# Variants of a minibinder against a pentatricopeptide repeat protein

The target is a pentatricopeptide repeat-containing protein from Mesangiospermae.

Target sequence: MFYSSLIDGLGKAGRVDEAEKLFDEMVDKGCTRDSYCYNALIDTFAKCGKMDEALMLFKRMEEEGCDQTVYTYTILISGLFKEHRNEEALKFWEMMIDKGITPTPASFRALSTGLCLSGKVARACNSGGGI

Starting binder sequence: SPAAFIASLFAGGYNPRLVRQLAVLVRHHARTLRQLRRALQRNLRAVRQGNPRRARRLLRRVTRLIPRGLRWLQAANRKLDEIKRDANQ

Predicted complex (target, then binder):
């Protein structure tokens, strides 16, 4: 009942290991995982730079029969662009469109922010002049 | 801003021919990004207005613009690497 909200709250507080622990414990407490709890942990991992872990959870959502929603795709697209994994971000965008999932304003913001040259180039220069 | 970044490279003494080439690539990318943003705004308006045919057409345009934008971005990144290598020689 409270697990998805707790996972989300812990993730927003930067307490990633605690959020993951609650996610793992849900089943032992008699709670089934749904799309909401998956999305909360995926968002937590994506925002802290653990994109490979977020992508594993995305695959796990499908295996467990949880719906991958426009929110799920938007989190991953945004996180992939943030880590400069541009081709993967495009792949997820195309997958979302091919499945007939309608983009939202948040989806479009993730896309336009990710493609903004000034953001990427400026960040590269601030972190040591590389790409 | 992209213009500020280009100006800082000129001020930093990098090879001006290469920086000018980067500026061209940055301009092409910025143009594609503006086209993308406009198509996104029009898609959202069409969805809100209940025009699914127009919304789908605009979504297809957005989808075509994405790889174009990525190609310009990749070209700009490669040119920046060339600028850095030139400065180290």
């Amino acid at each position: 009942m409270f697990y998805s909200s707790l996972i989300d709250g812990l993730g927003k507080a930067g307490r990633v290991d605690e959020a993951e622990k609650l996610f793992d414990e849900m089943v032992d407490k008699g709670c089934t995982r749904d799309s909401y709890c998956y999305n909360a942990l995926i968002d937590t991992f994506a925002k802290c730079g653990k994109m490979d872990e977020a992508l594993m959870l995305f695959k796990r959502m499908e295996e467990e029969g949880c719906d991958q929603t426009v929110y799920t795709y938007t989190i991953l697209i945004s996180g992939l662009f943030k880590e400069h994994r541009n081709e993967e971000a495009l792949k997820f965008w195309e997958m979302m469109i091919d499945k007939g999932i309608t983009p939202t304003p948040a989806s479009f913001r993730a896309l336009s922010t990710g493609l903004c040259l000034s953001g990427k180039v400026a960040r590269a220069c601030n972190s040591g002049g590389g790409i | 801003s992209p213009a500020a970044f280009i100006a800082s490279l000129f001020a930093g003494g990098y090879n001006p021919r290469l920086v000018r080439q980067l500026a061209v690539l940055v301009r092409h990318h910025a143009r594609t990004l503006r086209q993308l943003r406009r198509a996104l705004q029009r898609n959202l308006r069409a969805v809100r207005q209940g025009n699914p045919r127009r919304a789908r057409r605009l979504l297809r345009r957005v989808t075509r613009l994405i790889p174009r934008g990525l190609r310009w971005l990749q070209a700009a990144n490669r040119k920046l690497d060339e600028i850095k290598r030139d400065a180290n020689q």

All structures and binding effects described here come from a computer model, not from measurement.

## 1. L73A

Leu73 lies in helix 3 of the binder. Its contacts are unknown, because the model cannot reliably place the starting design on the target. Does L73A tighten or loosen the modelled complex?

Prediction: It tightens the complex greatly. The binder now takes a definite position, with Ala73 resting against target Ser118. Leucine is probably too bulky to let the helix approach so closely. This mutant becomes the best design so far.

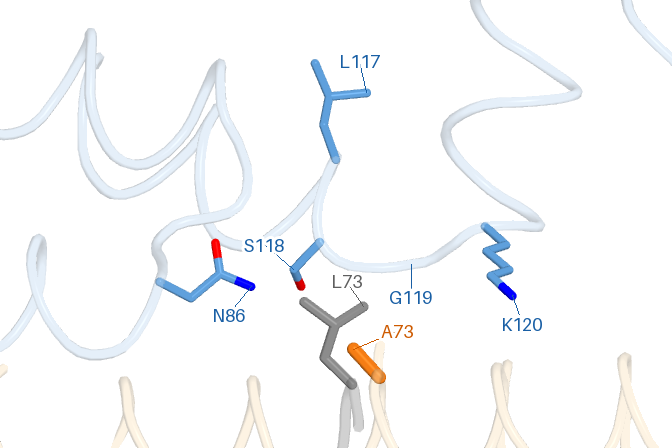
L73A, with the old side chain in gray, the new one in orange, and target residues including Asn86, Ser118 and Lys120 in blue. Only one of the repeated predictions is pictured each time, with dashes for its possible hydrogen bonds; the text follows the consensus of the predictions, so the two can differ.

## 2. V62W/L70F/N77F

In binder helix 3, Val62 touches target Trp93, and Leu70 touches target Asn86 and Leu115. Binder Asn77 hydrogen-bonds to the target backbone at Ser118 and Lys120. Is the V62W/L70F/N77F mutant predicted to be a weaker or stronger partner for the target?

Prediction: Much weaker, it appears, and the model can no longer place it reliably. Three aromatic rings may overcrowd this face of the helix, and phenylalanine cannot supply asparagine's hydrogen bonds. No single change can be blamed, and all are dropped.

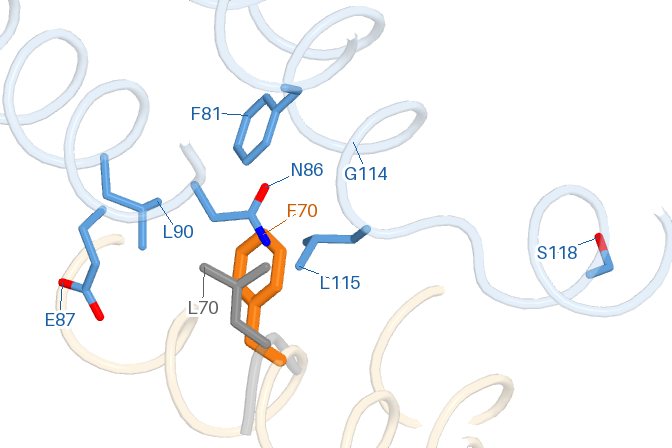
L70F, shown with target Asn86, Glu87, Leu90 and Leu115.

## 3. I66A

Ile66, in binder helix 3, lies against target Leu90, Trp93 and Leu111. Does I66A cost us anything in predicted binding?

Prediction: No, it gains binding. Ala66 only grazes target Leu90, Leu111 and Leu115, but binder Leu70 now reaches target Glu87 and Leu90, while binder helix 2 gives up some contacts. The smaller side chain may let helix 3 settle more comfortably. I66A joins L73A in the best design so far.

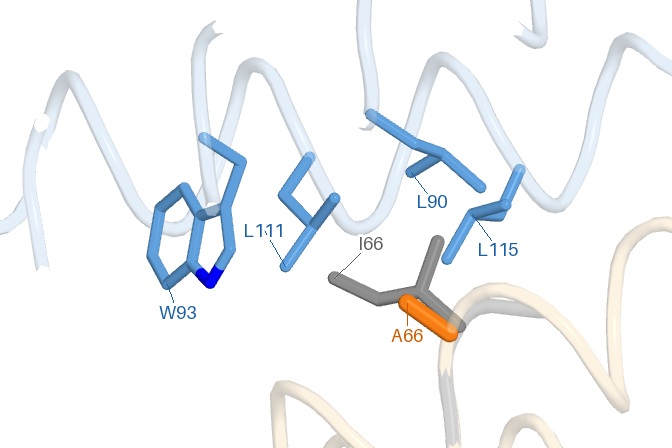
I66A among target Leu90, Trp93, Leu111 and Leu115.

## 4. V47Q

Val47, in binder helix 2, has no consistent contact with the target. In the model, does V47Q tighten or loosen the complex?

Prediction: Neither; the modelled complex is about as tight as before. Gln47 brushes target Thr102, Pro103 and Phe108, probably too lightly to matter, and other contacts are both gained and lost. Valine is kept.

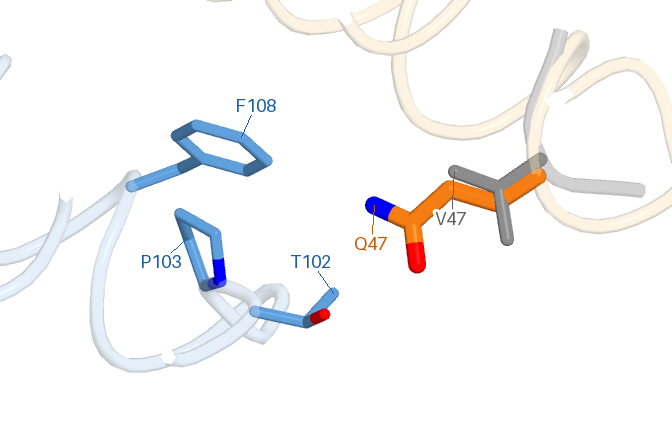
V47Q beside target Thr102, Pro103 and Phe108.

## 5. L40F/T63D/L70H

Leu40, in binder helix 2, touches target Phe108. In helix 3, Thr63 hydrogen-bonds to target Trp93, and Leu70 meets target Asn86, Glu87 and Leu90. Should we expect L40F/T63D/L70H to make a weaker or stronger partner?

Prediction: Far weaker, it appears, with no dependable bound position. Asp63 might be repelled by nearby target Glu94, or Phe40 might crowd target Phe108, but the effects cannot be separated. The mutant is set aside.

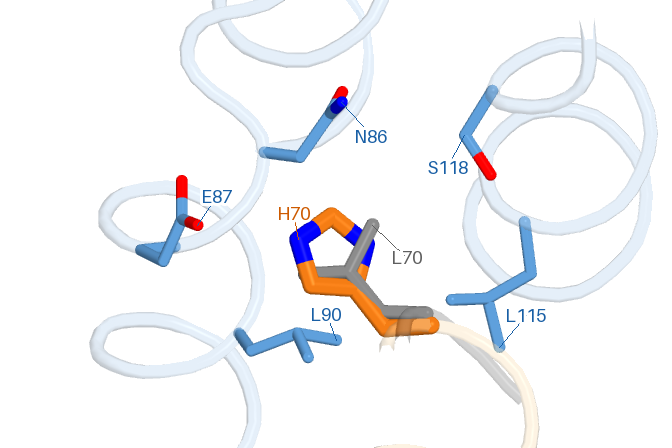
L70H, laid onto the earlier design's pose, with target Asn86, Glu87 and Leu90.

## 6. N77L

Asn77, in binder helix 3, rests on target Gly119 and Lys120 and hydrogen-bonds to the backbone of target Ser118 and Lys120. Does N77L cost us any modelled binding?

Prediction: Yes, a great deal is lost. Leu77 touches target Leu117, Lys120 and Val121 but makes neither hydrogen bond, and binder Leu22 and Val26 lose their hold on target Val121. Leucine likely covers polar backbone groups without offering them a partner. Asparagine stays.

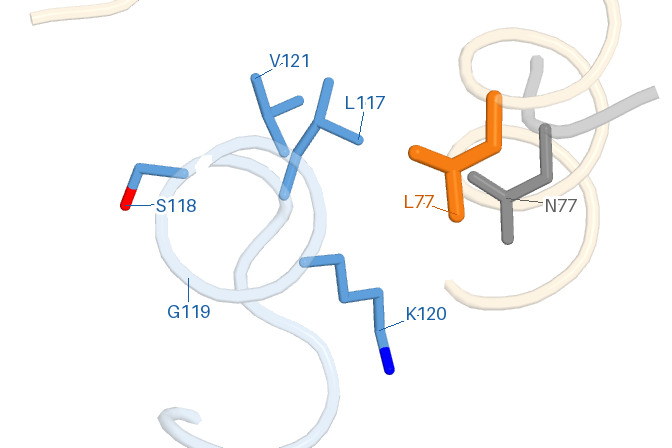
N77L against the target stretch from Leu117 to Val121.

## 7. P67A

Pro67, in binder helix 3, sits against target Leu90. Does P67A tighten or loosen the computed complex?

Prediction: Neither, to any clear degree. Ala67 keeps only a faint contact with target Leu90. Alanine usually suits a helix better than proline, but that seems to bring no advantage at this interface. The change is not kept.

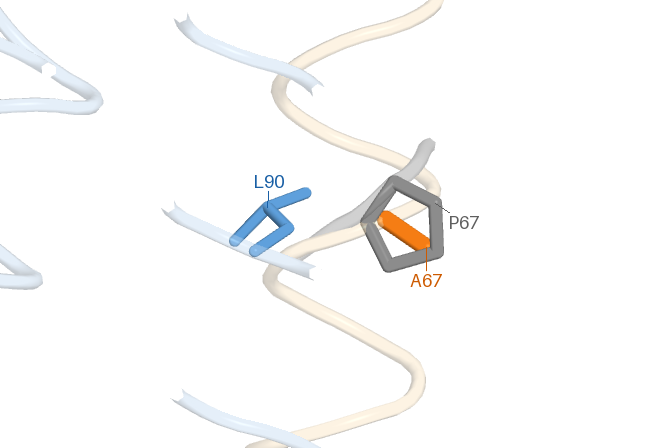
P67A next to target Leu90.

## 8. L9R

Leu9, in binder helix 1, touches Ile131 at the end of the target chain. Is the L9R mutant a weaker or stronger partner in the model?

Prediction: Apparently neither. Arg9 still lies against target Ile131, so the hydrocarbon part of arginine may stand in for leucine. The best design so far keeps Leu9.

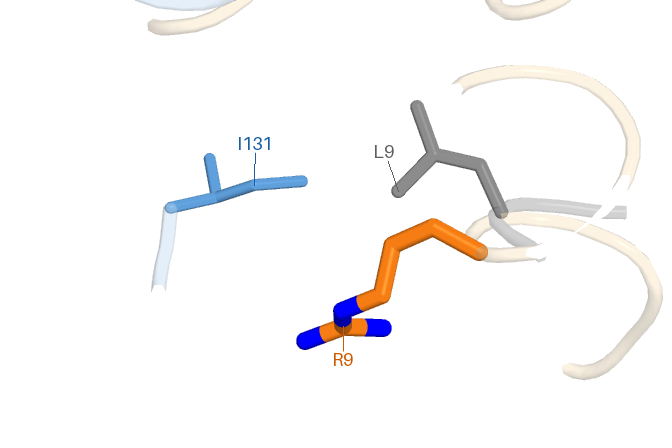
L9R next to target Ile131.

## 9. H29L/L59V/V62Y

His29, in binder helix 2, hydrogen-bonds to the backbone of target Leu115. In helix 3, Leu59 touches target Ile97, Pro103 and Phe108, and Val62 touches target Trp93. Does H29L/L59V/V62Y cost us anything in predicted binding?

Prediction: Yes, the loss is large. The binder shifts, and Leu29 meets target Val121, Ala122 and Cys125. Val59 does not reach target Phe108, while Tyr62 contacts target Trp93, Phe108 and Leu111. The tyrosine may push the binder out of place, which would fit the result with tryptophan in mutant 2, although neither is tested alone. All three changes are dropped.

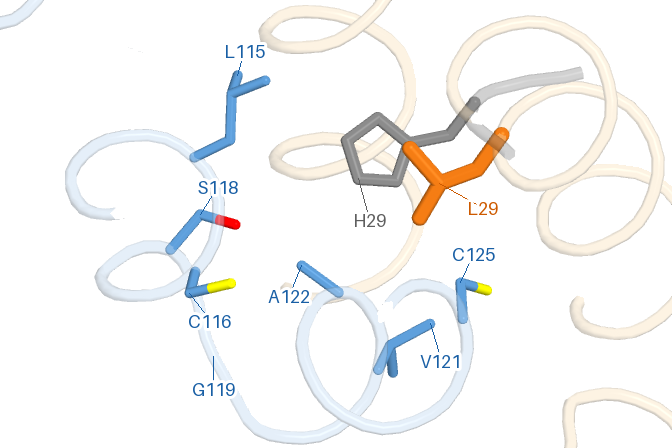
H29L with target Leu115, Cys116, Val121, Ala122 and Cys125.

## 10. F5I

Phe5, in binder helix 1, covers target Val121, Ala124, Gly130 and Ile131. In the model, does F5I tighten or loosen the complex?

Prediction: Neither; modelled binding is essentially unchanged. Ile5 retains target Val121 and Ile131, which suggests that the ring's further reach adds little. Phenylalanine remains.

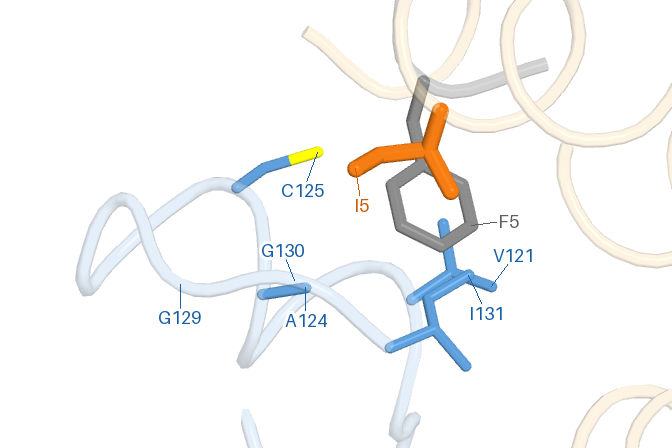
F5I with target Val121, Ala124, Gly130 and Ile131.

## 11. R37D/L40G/P67R

In binder helix 2, Arg37 hydrogen-bonds to target Ser112 and Leu40 touches target Phe108. Pro67, in helix 3, touches target Leu90. Is R37D/L40G/P67R expected to give a weaker or stronger partner?

Prediction: Stronger, it appears. Arg67 keeps the contact with target Leu90 and adds salt bridges to target Glu87 and Glu94. Asp37 still bonds to target Ser112. Gly40 hardly meets target Phe108, but binder Leu36, Asn43 and Leu44 gain contacts. Charge pairing and a closer fit of helix 2 are both plausible causes, and neither is isolated. All three changes enter the best design so far.

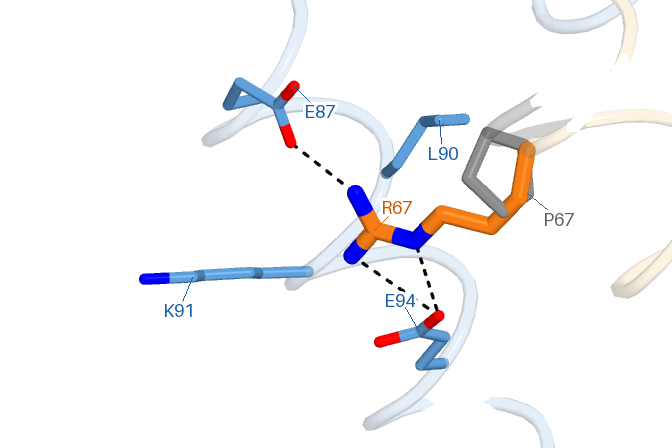
P67R with target Glu87, Leu90, Lys91 and Glu94.

## 12. G40V/R67H/A73Y

Gly40, in binder helix 2, skims target Phe108. In helix 3, Arg67 pairs with target Glu87 and Glu94, and Ala73 rests on target Ser118. Does G40V/R67H/A73Y cost us any computed binding?

Prediction: Yes, binding is lost. Val40 contacts target Phe108, His67 trades the salt bridges for a hydrogen bond to target Glu94, and Tyr73 lies on target Leu117 and Lys120. Lost charge pairing and renewed bulk at position 73 could each contribute. The changes are discarded.

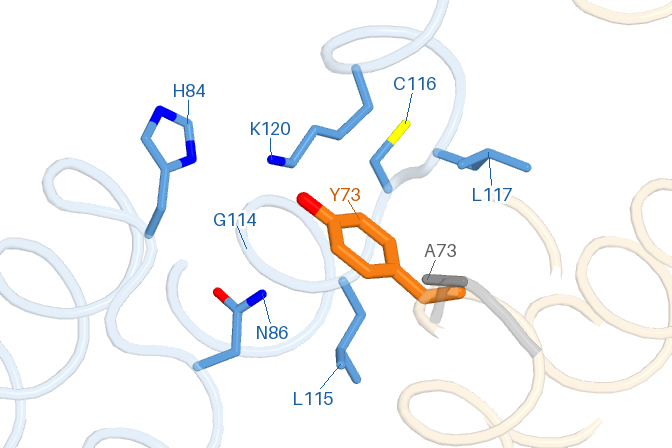
A73Y with target Asn86, Leu115, Leu117 and Lys120.

## 13. I83M

Ile83, late in binder helix 3, makes no lasting contact with the target. Does I83M tighten or loosen the modelled complex?

Prediction: Neither. Met83 just reaches target Ile131. Binder Arg67 loses its salt bridge to target Glu87 without evident penalty, so that bridge may be dispensable. Isoleucine stays.

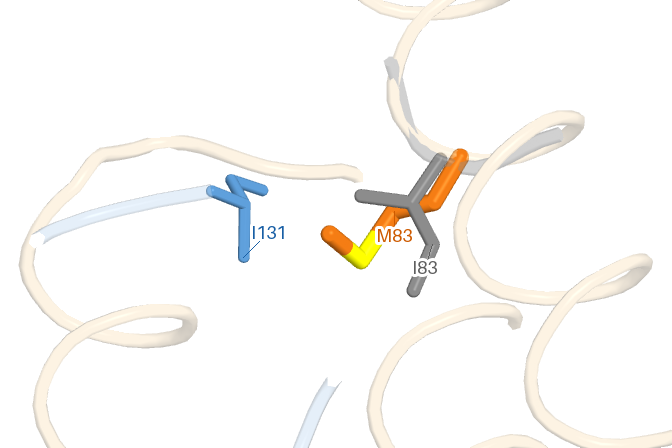
I83M near target Ile131.

## 14. L70Y

Leu70, in binder helix 3, lies across target Asn86, Glu87 and Leu90. Is the L70Y mutant predicted to be a weaker or stronger partner?

Prediction: Apparently neither. Tyr70 still meets target Asn86 and Leu90, though binder Gln74 loses its hydrogen bond to target Glu87. A ring seems to fit here, hinting that the losses in mutants 2 and 5 owe more to their other changes. Leucine is retained.

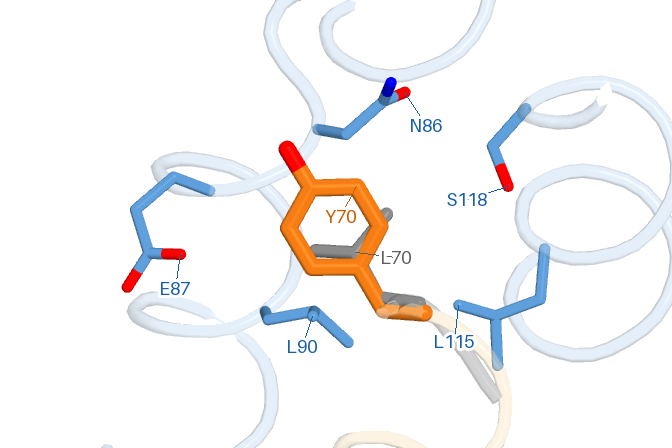
L70Y with target Asn86, Glu87 and Leu90.

## 15. V47Q/T63N/N77D

Val47, in binder helix 2, now touches target Thr102. In helix 3, Thr63 hydrogen-bonds to target Trp93, and Asn77 to the backbone of target Ser118 and Lys120. Does V47Q/T63N/N77D cost us anything in modelled binding?

Prediction: No cost; binding holds. Gln47 hydrogen-bonds to the backbone of target Pro103, Asn63 to target Trp93, and Asp77 to the backbone of target Lys120 and Val121. Unlike leucine at 77, aspartate still offers the backbone a polar partner, which may explain the tolerance. With no clear gain, the changes are not kept.

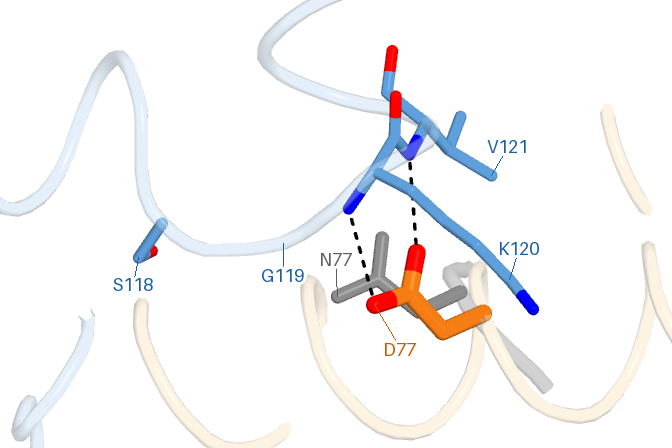
N77D with target Ser118, Gly119, Lys120 and Val121.

## 16. L59R

Leu59, in binder helix 3, sits among target Ile97, Pro103 and Phe108. In the model, does L59R tighten or loosen the complex?

Prediction: Neither; the complex holds about as well. Arg59 loses target Phe108 but keeps the other two, perhaps using its hydrocarbon stem while its charge faces solvent. Leucine stays.

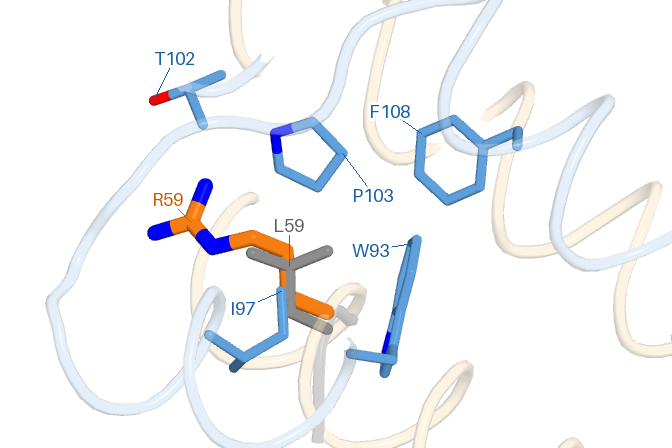
L59R with target Ile97, Pro103 and Phe108.

## 17. F5R

In the best design so far, Phe5 of helix 1 touches target Val121, Ala124 and Ile131. Should we expect the F5R mutant to be a weaker or stronger partner?

Prediction: Apparently neither. Arg5 lies against target Val121 and Cys125. Since isoleucine is also tolerated, this site probably has little need for a particular shape. The change is not carried forward.

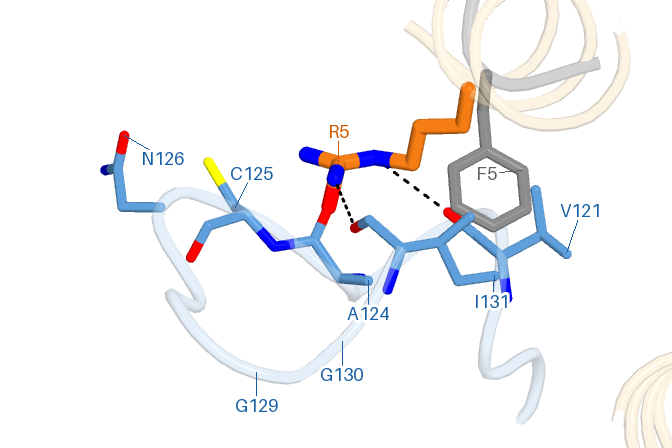
F5R with target Val121, Ala124, Cys125 and Ile131.

## 18. F5Y/H29A/N77D

Phe5, in binder helix 1, touches target Val121, Ala124 and Ile131. His29 in helix 2 hydrogen-bonds to the target backbone at Leu115, as Asn77 in helix 3 does at Ser118 and Lys120. Does F5Y/H29A/N77D cost us any predicted binding?

Prediction: No cost; binding stays about level. Tyr5 meets target Val121, Ala124 and Cys125, Asp77 keeps a bond to the backbone of target Lys120, and Ala29 has no stable contact. The His29 hydrogen bond therefore seems unnecessary, at least in this combination. The best design so far is unchanged.

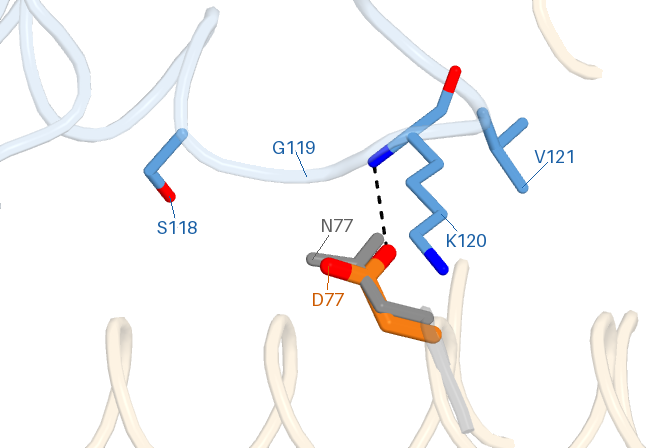
N77D beside the target stretch from Ser118 to Val121.

## The best design and what this target wants

The best design overall is mutant 11, which carries R37D/L40G/I66A/P67R/A73 in place of the starting residues at those five positions. It is predicted to bind far better than the starting design.

Final binder sequence: SPAAFIASLFAGGYNPRLVRQLAVLVRHHARTLRQLDRAGQRNLRAVRQGNPRRARRLLRRVTRLARRGLRWAQAANRKLDEIKRDANQ

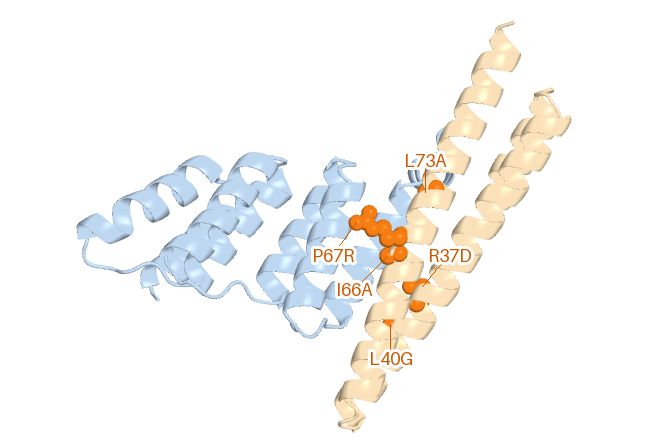
The whole final complex, with the target in pale blue, the binder in pale orange, and side chains that differ from the start as orange spheres.

The predictions put the clearest demands on binder helix 3. They favor alanine over larger aliphatic side chains at 73, against target Ser118, and at 66, near target Leu111. At 77 they favor a side chain that hydrogen-bonds to the target backbone around Lys120: asparagine, or aspartate in the combinations tried. Single changes support the importance of all three positions.

The evidence is less direct for arginine at 67, facing target Glu87 and Glu94, because it arrives together with binder Asp37 and Gly40. Combined changes also suggest a compact side chain at 62 and a neutral hydrogen-bonding one at 63, both against target Trp93.

Binder positions 5, 9, 59 and 70 supply largely nonpolar contacts but accept quite different side chains without a predicted gain or loss. The predictions argue against a hydrophobic residue at 77, bulk at 66 or 73 and, more tentatively, an aromatic ring at 62.